# Designing a minibinder against a YciI family protein

The target was a YciI family protein from Actinomycetes.

Target sequence: MRYLILLKSDGDFGMPPTELFTAIGELGAEAVAAGVFVETGGLAPLDGSTLVTLAGGEITVSSEFEQSPAETVAAYTIYDVESVEEVVAWTERFFEVHRKHWPVWSGKAEIRQIFNGM

Starting minibinder: NEAREWLDKLREIAVDEVERIMAEFREKREAEGEGGDEEDDEDIRKVIRLLAGAFGYLQMQVQAYLAKQ

The two are predicted to dock like this:
């Protein structure tokens, strides 16, 4: 089963310590070795991003968003696992890494199953 | 200044991690005497992609912070 993890944070926490990168990398290497890692990426801020809308038969293109800063997605991850409990456990470890190395940081992880017709 | 110094430091760390991973993989192949293992190559590519994604995540956190200054 594939899950999309949307990491939400408003980015108001200063410069992350550089050891956080190494710690995230070590955790990620464990996920790769366990065969669960598919993909991850950081996402650009909404400022400078593009919104394309279809409504009432009309297609519009805009650079304006209505989204609270706390709901802004900063990164995504895709895991391939046997249960949602596995994703939750990996996410808890990811937050423990932040708590240890970057304690001022806060965020949320929205975990959604990916369905592709199978 | 401070953000640029942080970014430069993080880039150096990321390059060092990629080089370390590539060296470990090369040593494993030579020690085992096996030809290219597609599974090992894919795992290495995944770790490198993960490091690139983690780098992007932290870089974007800094950009969001600076936009609020």
């Amino acid at each position: 089963m594939r899950y999309l993890i949307l990491l939400k944070s408003d980015g108001d926490f200063g410069m992350p310590p550089t050891e956080l990168f190494t710690a995230i990398g070590e955790l990620g290497a464990e996920a790769v070795a366990a065969g669960v890692f598919v993909e991850t990426g950081g996402l650009a801020p909404l400022d400078g991003s593009t919104l394309v809308t279809l409504a009432g038969g009309e297609i519009t293109v805009s650079s304006e968003f209505e989204q609270s800063p706390a709901e802004t997605v900063a990164a995504y991850t895709i895991y391939d696992v046997e249960s949602v409990e596995e994703v939750v456990a990996w996410t808890e470890r990811f937050f423990e890494v932040h708590r240890k190395h970057w304690p001022v940081w806060s965020g949320k992880a929205e975990i959604r199953q990916i369905f592709n017709g199978m | 200044n401070e953000a640029r110094e942080w970014l430069d430091k993080l880039r150096e760390i990321a390059v060092d991690e990629v080089e370390r991973i590539m060296a470990e993989f090369r040593e494993k192949r030579e020690a085992e005497g096996e030809g290219g293992d597609e599974e090992d190559d894919e795992d290495i590519r995944k770790v490198i992609r993960l490091l690139a994604g983690a780098f992007g995540y932290l870089q974007m956190q800094v950009q969001a912070y600076l936009a609020k200054q």

All structures and binding effects described here were predicted by computation, not measured.

## The two binder helices

The first design, Y57W, came out behind the starting sequence in the prediction. On binder helix 2, Y57 had nestled among target L7, I24, A74 and A75 and hydrogen-bonded to target H98 and W105. Tryptophan reached target F94 but lost I24, A75 and the bond to W105, suggesting a pocket better suited to tyrosine. The starting sequence remained the reference, the best design so far.

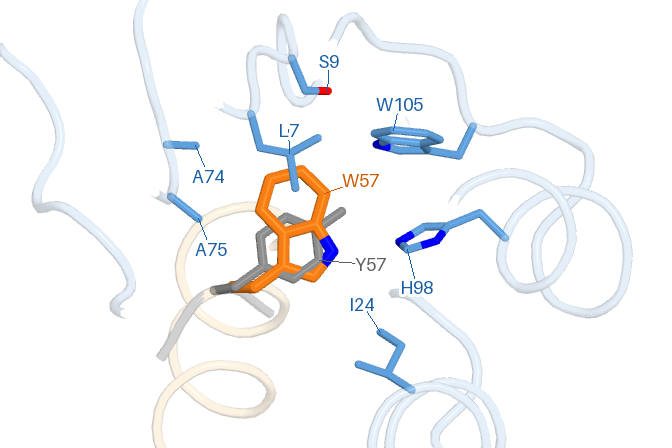
Y57W is shown near target L7, I24, H98 and W105, with the old side chain gray, the new one orange and target residues blue. In every panel, a dashed line is a polar contact in that particular model; the text counts only contacts that most of the models share.

A14N, on helix 1, came out level in the prediction and was not kept. Asparagine lay against target F21 as alanine had, and its amide found no new partner.

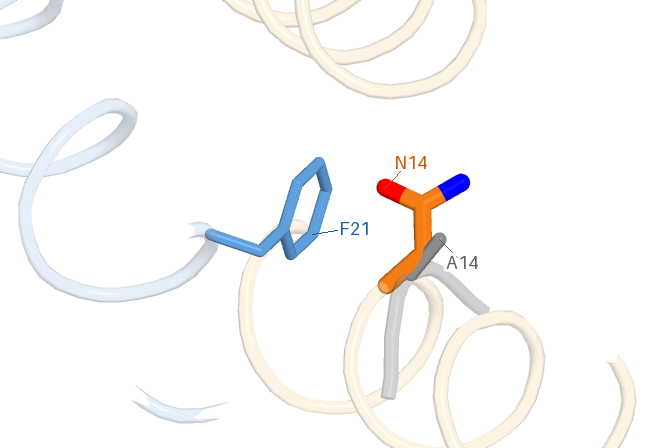
A14N is shown beside target F21.

The prediction also put K46R level with the reference. On helix 2, lysine had touched target V32 and F37, whereas arginine kept the charge but touched only V32. Lysine stayed.

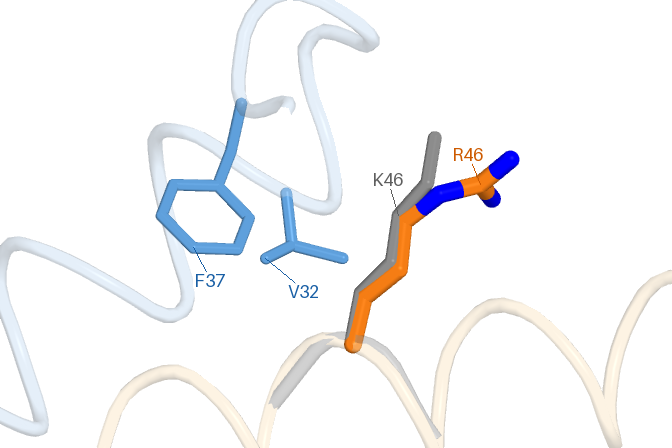
K46R is shown with target V32 and F37.

Together, F55N and L66F came out far behind in the prediction. Binder position 55 only grazed target F21 with either side chain, while F66 made fuller contact with target M15 than leucine had. Binder L10 lost target T18, but these small shifts did not explain so large a setback.

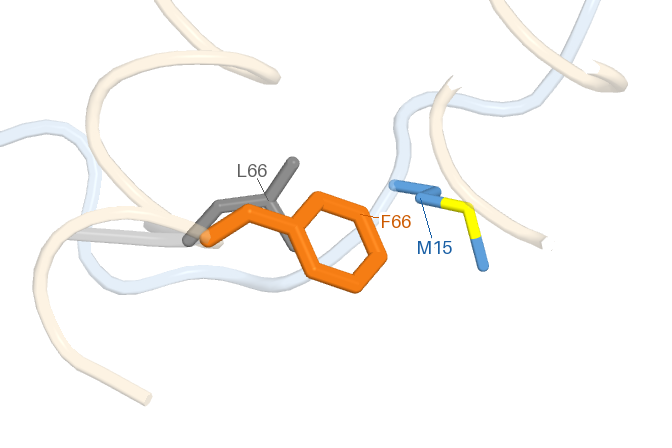
L66F is shown next to target M15.

With K9H, the predicted outcome was a draw. Histidine took over lysine's contact with target T18 and added nothing, so the reference stood.

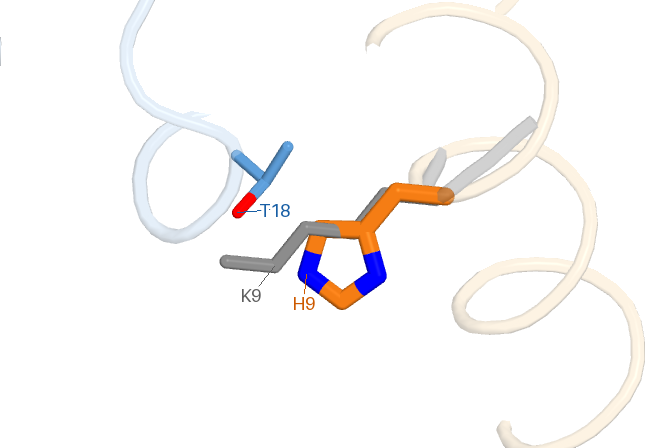
K9H is shown beside target T18.

## Helix 2 along the target surface

A design combining A54L and Y57F fell far behind in the prediction. Leucine extended alanine's contact with target F21 to I24. Phenylalanine, lacking the hydroxyl, lost the hydrogen bonds to target H98 and W105, and binder Q61 and Y65 lost theirs too. The missing hydroxyl and crowding by leucine were both plausible causes.

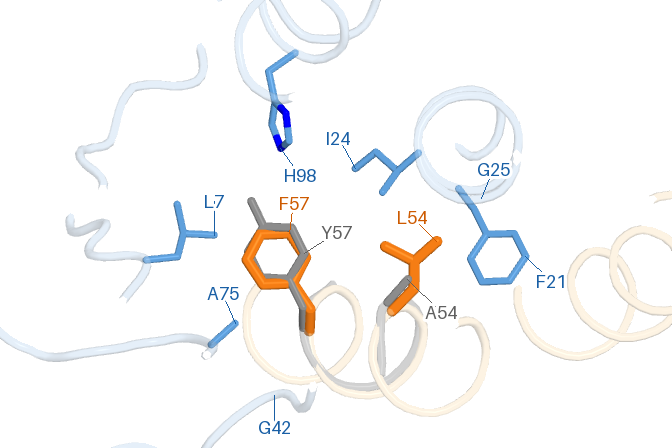
Y57F and A54L are shown among target L7, F21, I24 and H98.

V62A came out ahead in the prediction and became the reference. Valine had touched target M15 and P16. Alanine kept only M15, while binder F55 settled against target F21. The smaller side chain may have let the helix seat more comfortably, and alanine also favors helices more than branched valine does.

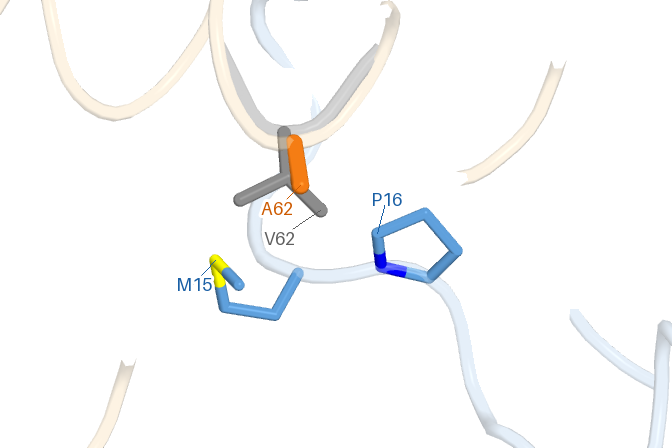
V62A is shown with target M15 and P16.

Pairing Y57L with Q61F left the design far behind in the prediction. Leucine retained only target L7 and A74 from tyrosine's pocket. Phenylalanine lay against target S9, G11, W102 and W105 but could not reproduce glutamine's hydrogen bonds to S9 and W105. Removing polar groups from neighboring helical turns probably left this region poorly matched.

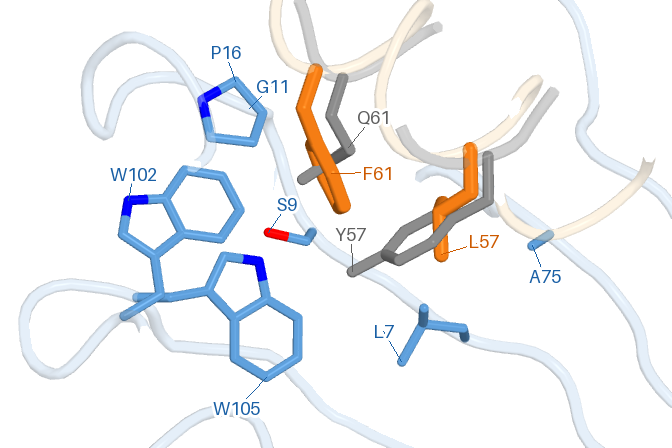
Y57L and Q61F are shown near target L7, S9, W102 and W105.

Y57G with L58V also came out far behind in the prediction. The binder could not be placed reliably, so no new contacts could be read. Glycine removed the pocket-filling ring, and valine shortened a side chain that had met target P16, L20 and F21. Both substitutions could also have destabilized the helix.

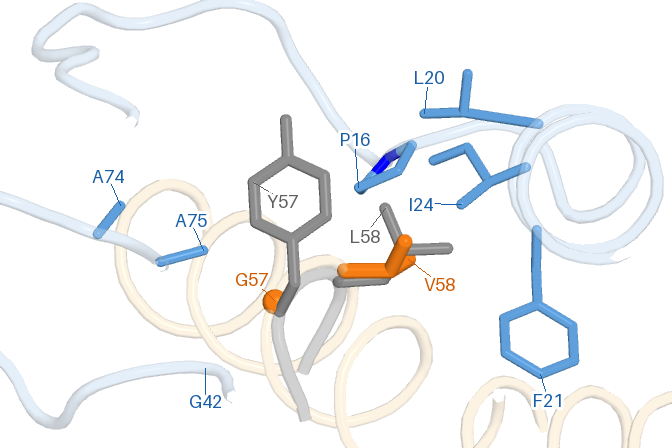
Y57G and L58V are shown with target P16, L20, F21, I24 and A74.

G53T and G56E together came out even in the prediction and were not retained. Both glycines had only skimmed the target strand around G42. Threonine pressed against target T40 and G41 and hydrogen-bonded to the G41 backbone, while glutamate stayed peripheral. Binder Y57 lost target A75, and the added contacts brought no net advantage.

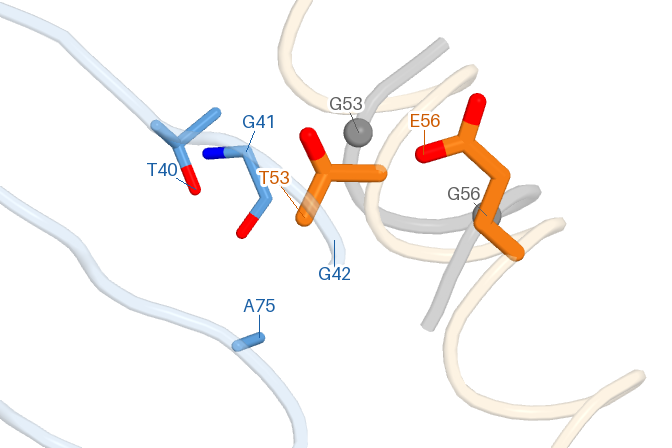
G53T and G56E are shown along target T40, G41 and G42.

The prediction placed K9R with Y57L behind the reference. Arginine preserved lysine's contact with target T18. Leucine touched target L7, A74 and A75 but lost I24, H98 and W105, and binder M60 slipped off target L43 and A44. Losing tyrosine seemed the likelier cause, although it was not tested alone here.

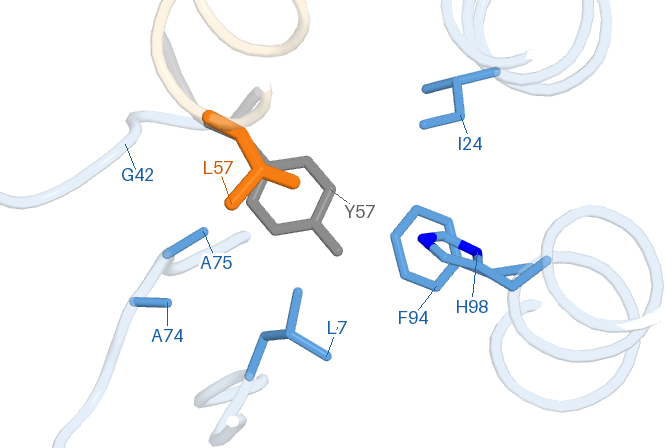
Y57L is shown among target L7, I24, A74, A75 and H98.

E2I with Q61M finished level in the prediction and was set aside. Binder position 2 made no lasting target contact in either form. Methionine exchanged glutamine's hydrogen bonds for contacts with target S9, G11 and F13, while keeping W102. Flexible nonpolar packing could apparently stand in for those bonds.

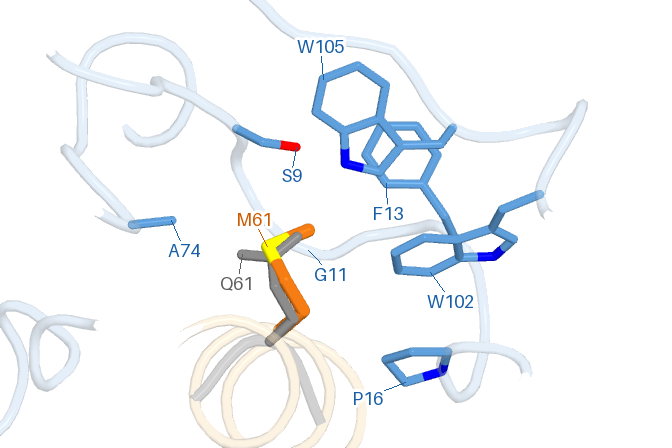
Q61M is shown near target S9, G11, F13 and W102.

## The target helix around F21 and the nearby loops

V47A and L58A together came out far behind in the prediction. Valine had covered target A29 and V32, and leucine target P16, L20 and F21. The alanines merely brushed V32 and P16, respectively, probably leaving too much hydrophobic surface uncovered.

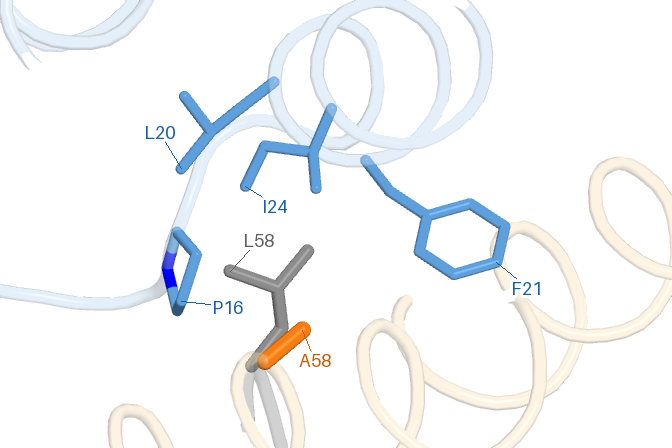
L58A is shown with target P16, L20, F21 and I24.

A14G with L50A came out behind in the prediction. Glycine largely gave up alanine's contact with target F21, and binder I13 lost that ring too. A50 still reached target G28 and F37, though with less bulk than leucine. Thinner packing or a more flexible helix 1 could have been responsible.

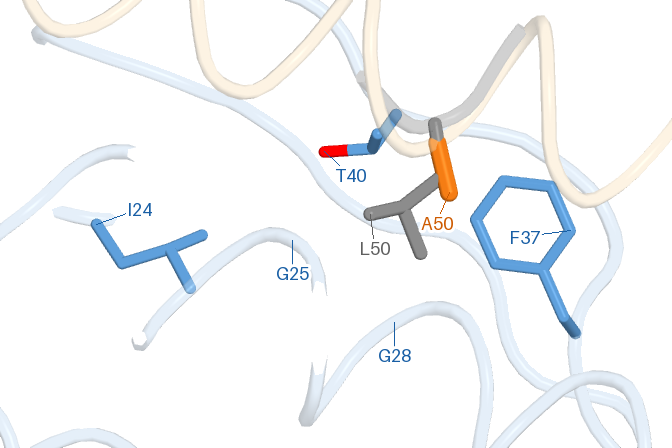
L50A is shown near target G28, F37 and T40.

The combination of E17L and M60H came out ahead in the prediction and, added to V62A, became the reference. On helix 1, glutamate had scarcely met target F21 and T22, whereas leucine rested against T22. Binder R20 gained a salt bridge to target E26 and binder I21 reached target A29, although binder D43 and V47 lost target V32. On helix 2, methionine had touched target L43 and A44. Histidine instead hydrogen-bonded to the L43 backbone and contacted target P45 and A74. Either closer helix packing or this polar anchor could have supplied the gain.

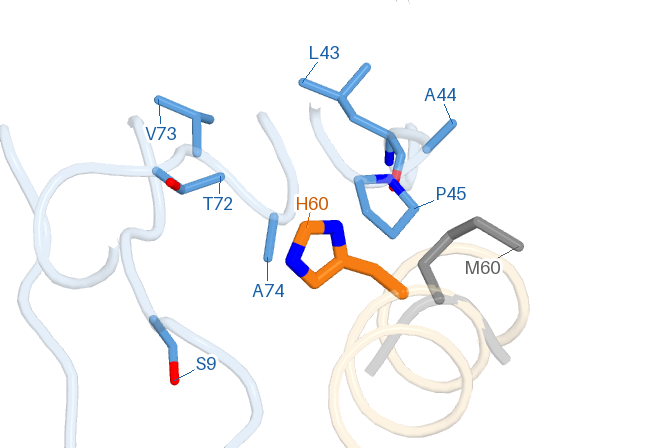
M60H is shown with target L43, A44, P45 and A74.

## Target T18 and the pocket at H98

I13M with Y57K trailed the reference in the prediction. Methionine kept isoleucine's contacts with target T18 and F21 but lost T22. Lysine hydrogen-bonded to target H98 yet lost I24, A74 and the bond to W105. A slender, charged chain was probably a poor replacement for a ring in this largely nonpolar pocket.

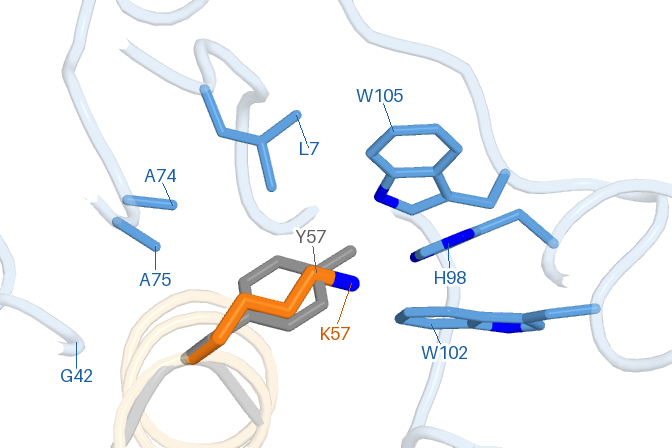
Y57K is shown among target L7, A74, H98 and W105.

In the prediction, I13F with Y57H came out far behind. Phenylalanine likewise held target T18 and F21 but not T22. Histidine bonded to target H98 and touched L7 and W105, but lost I24, A74 and A75. As in the preceding design, binder G53 lost a backbone hydrogen bond to target G42. A bond to H98 was apparently not enough to sustain the fit.

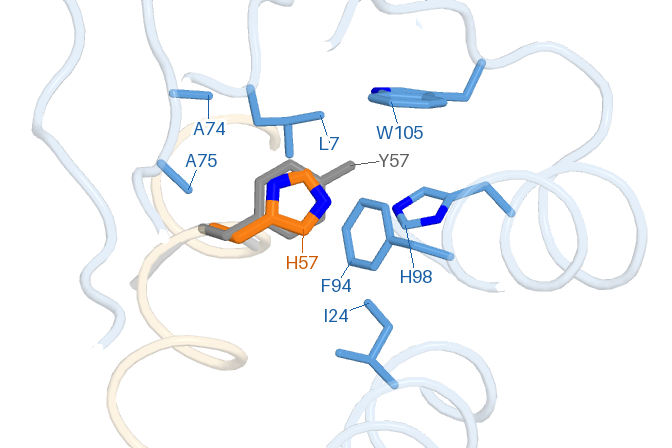
Y57H is shown among target L7, I24, A74, A75, H98 and W105.

W6M and Y65I together came out behind in the prediction. On helix 1, methionine kept target M15 and P16 but lost T18 and tryptophan's hydrogen bond to the P16 backbone. On helix 2, isoleucine still touched target G14 and M15, but the backbone bond from position 65 to target G11 disappeared. The aromatic pair seemed to hold this loop better, though their contributions were not separated.

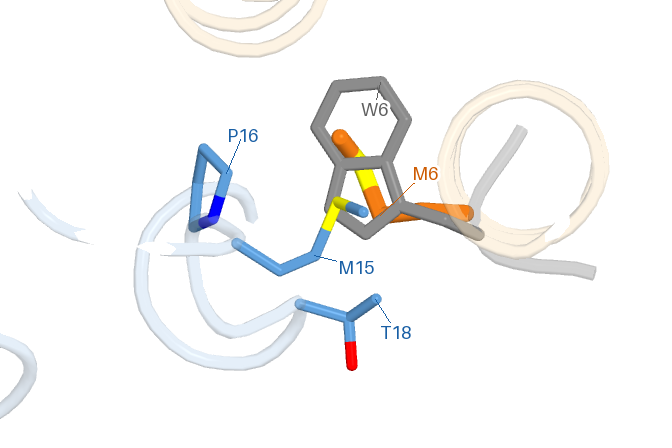
W6M is shown beside target M15, P16 and T18.

## What the target wanted from a binder

The best design carried E17L, M60H and V62A. It came out ahead of the starting sequence in the prediction, with a confidently modelled interface.

Final minibinder: NEAREWLDKLREIAVDLVERIMAEFREKREAEGEGGDEEDDEDIRKVIRLLAGAFGYLQHQAQAYLAKQ

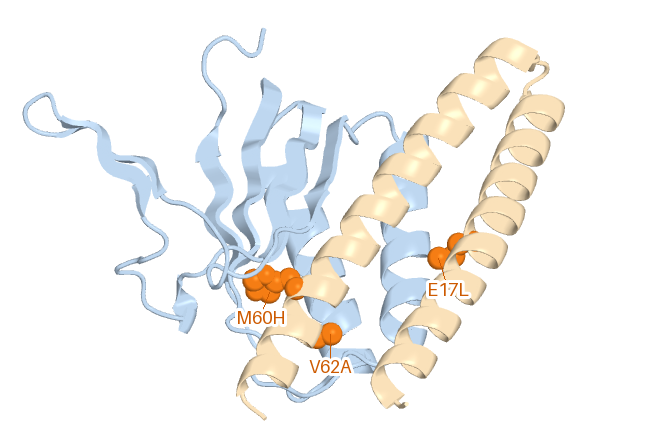
The final complex is shown with the target pale blue, the binder pale orange and the side chains that differ from the start as orange spheres.

The predictions favored tyrosine at binder position 57, where a ring filled the pocket at target L7, I24, A74 and A75 and a hydroxyl reached H98 and W105. Every design replacing it came out behind, although only tryptophan was tested alone.

Around it, they favored hydrophobic coverage of the target helix by binder I13, V47, L50 and L58, with W6 and Y65 on the adjoining loop, all on evidence from paired substitutions. They also favored a small alanine at binder position 62, and leucine at 17 together with a hydrogen-bonding histidine at 60. Binder positions 9, 14, 46 and 61 each tolerated an alternative without predicted gain.

The predictions argued against trimming the large hydrophobic side chains, replacing Y57 or combining F55N with L66F. Extra contacts alone did not ensure better predicted binding.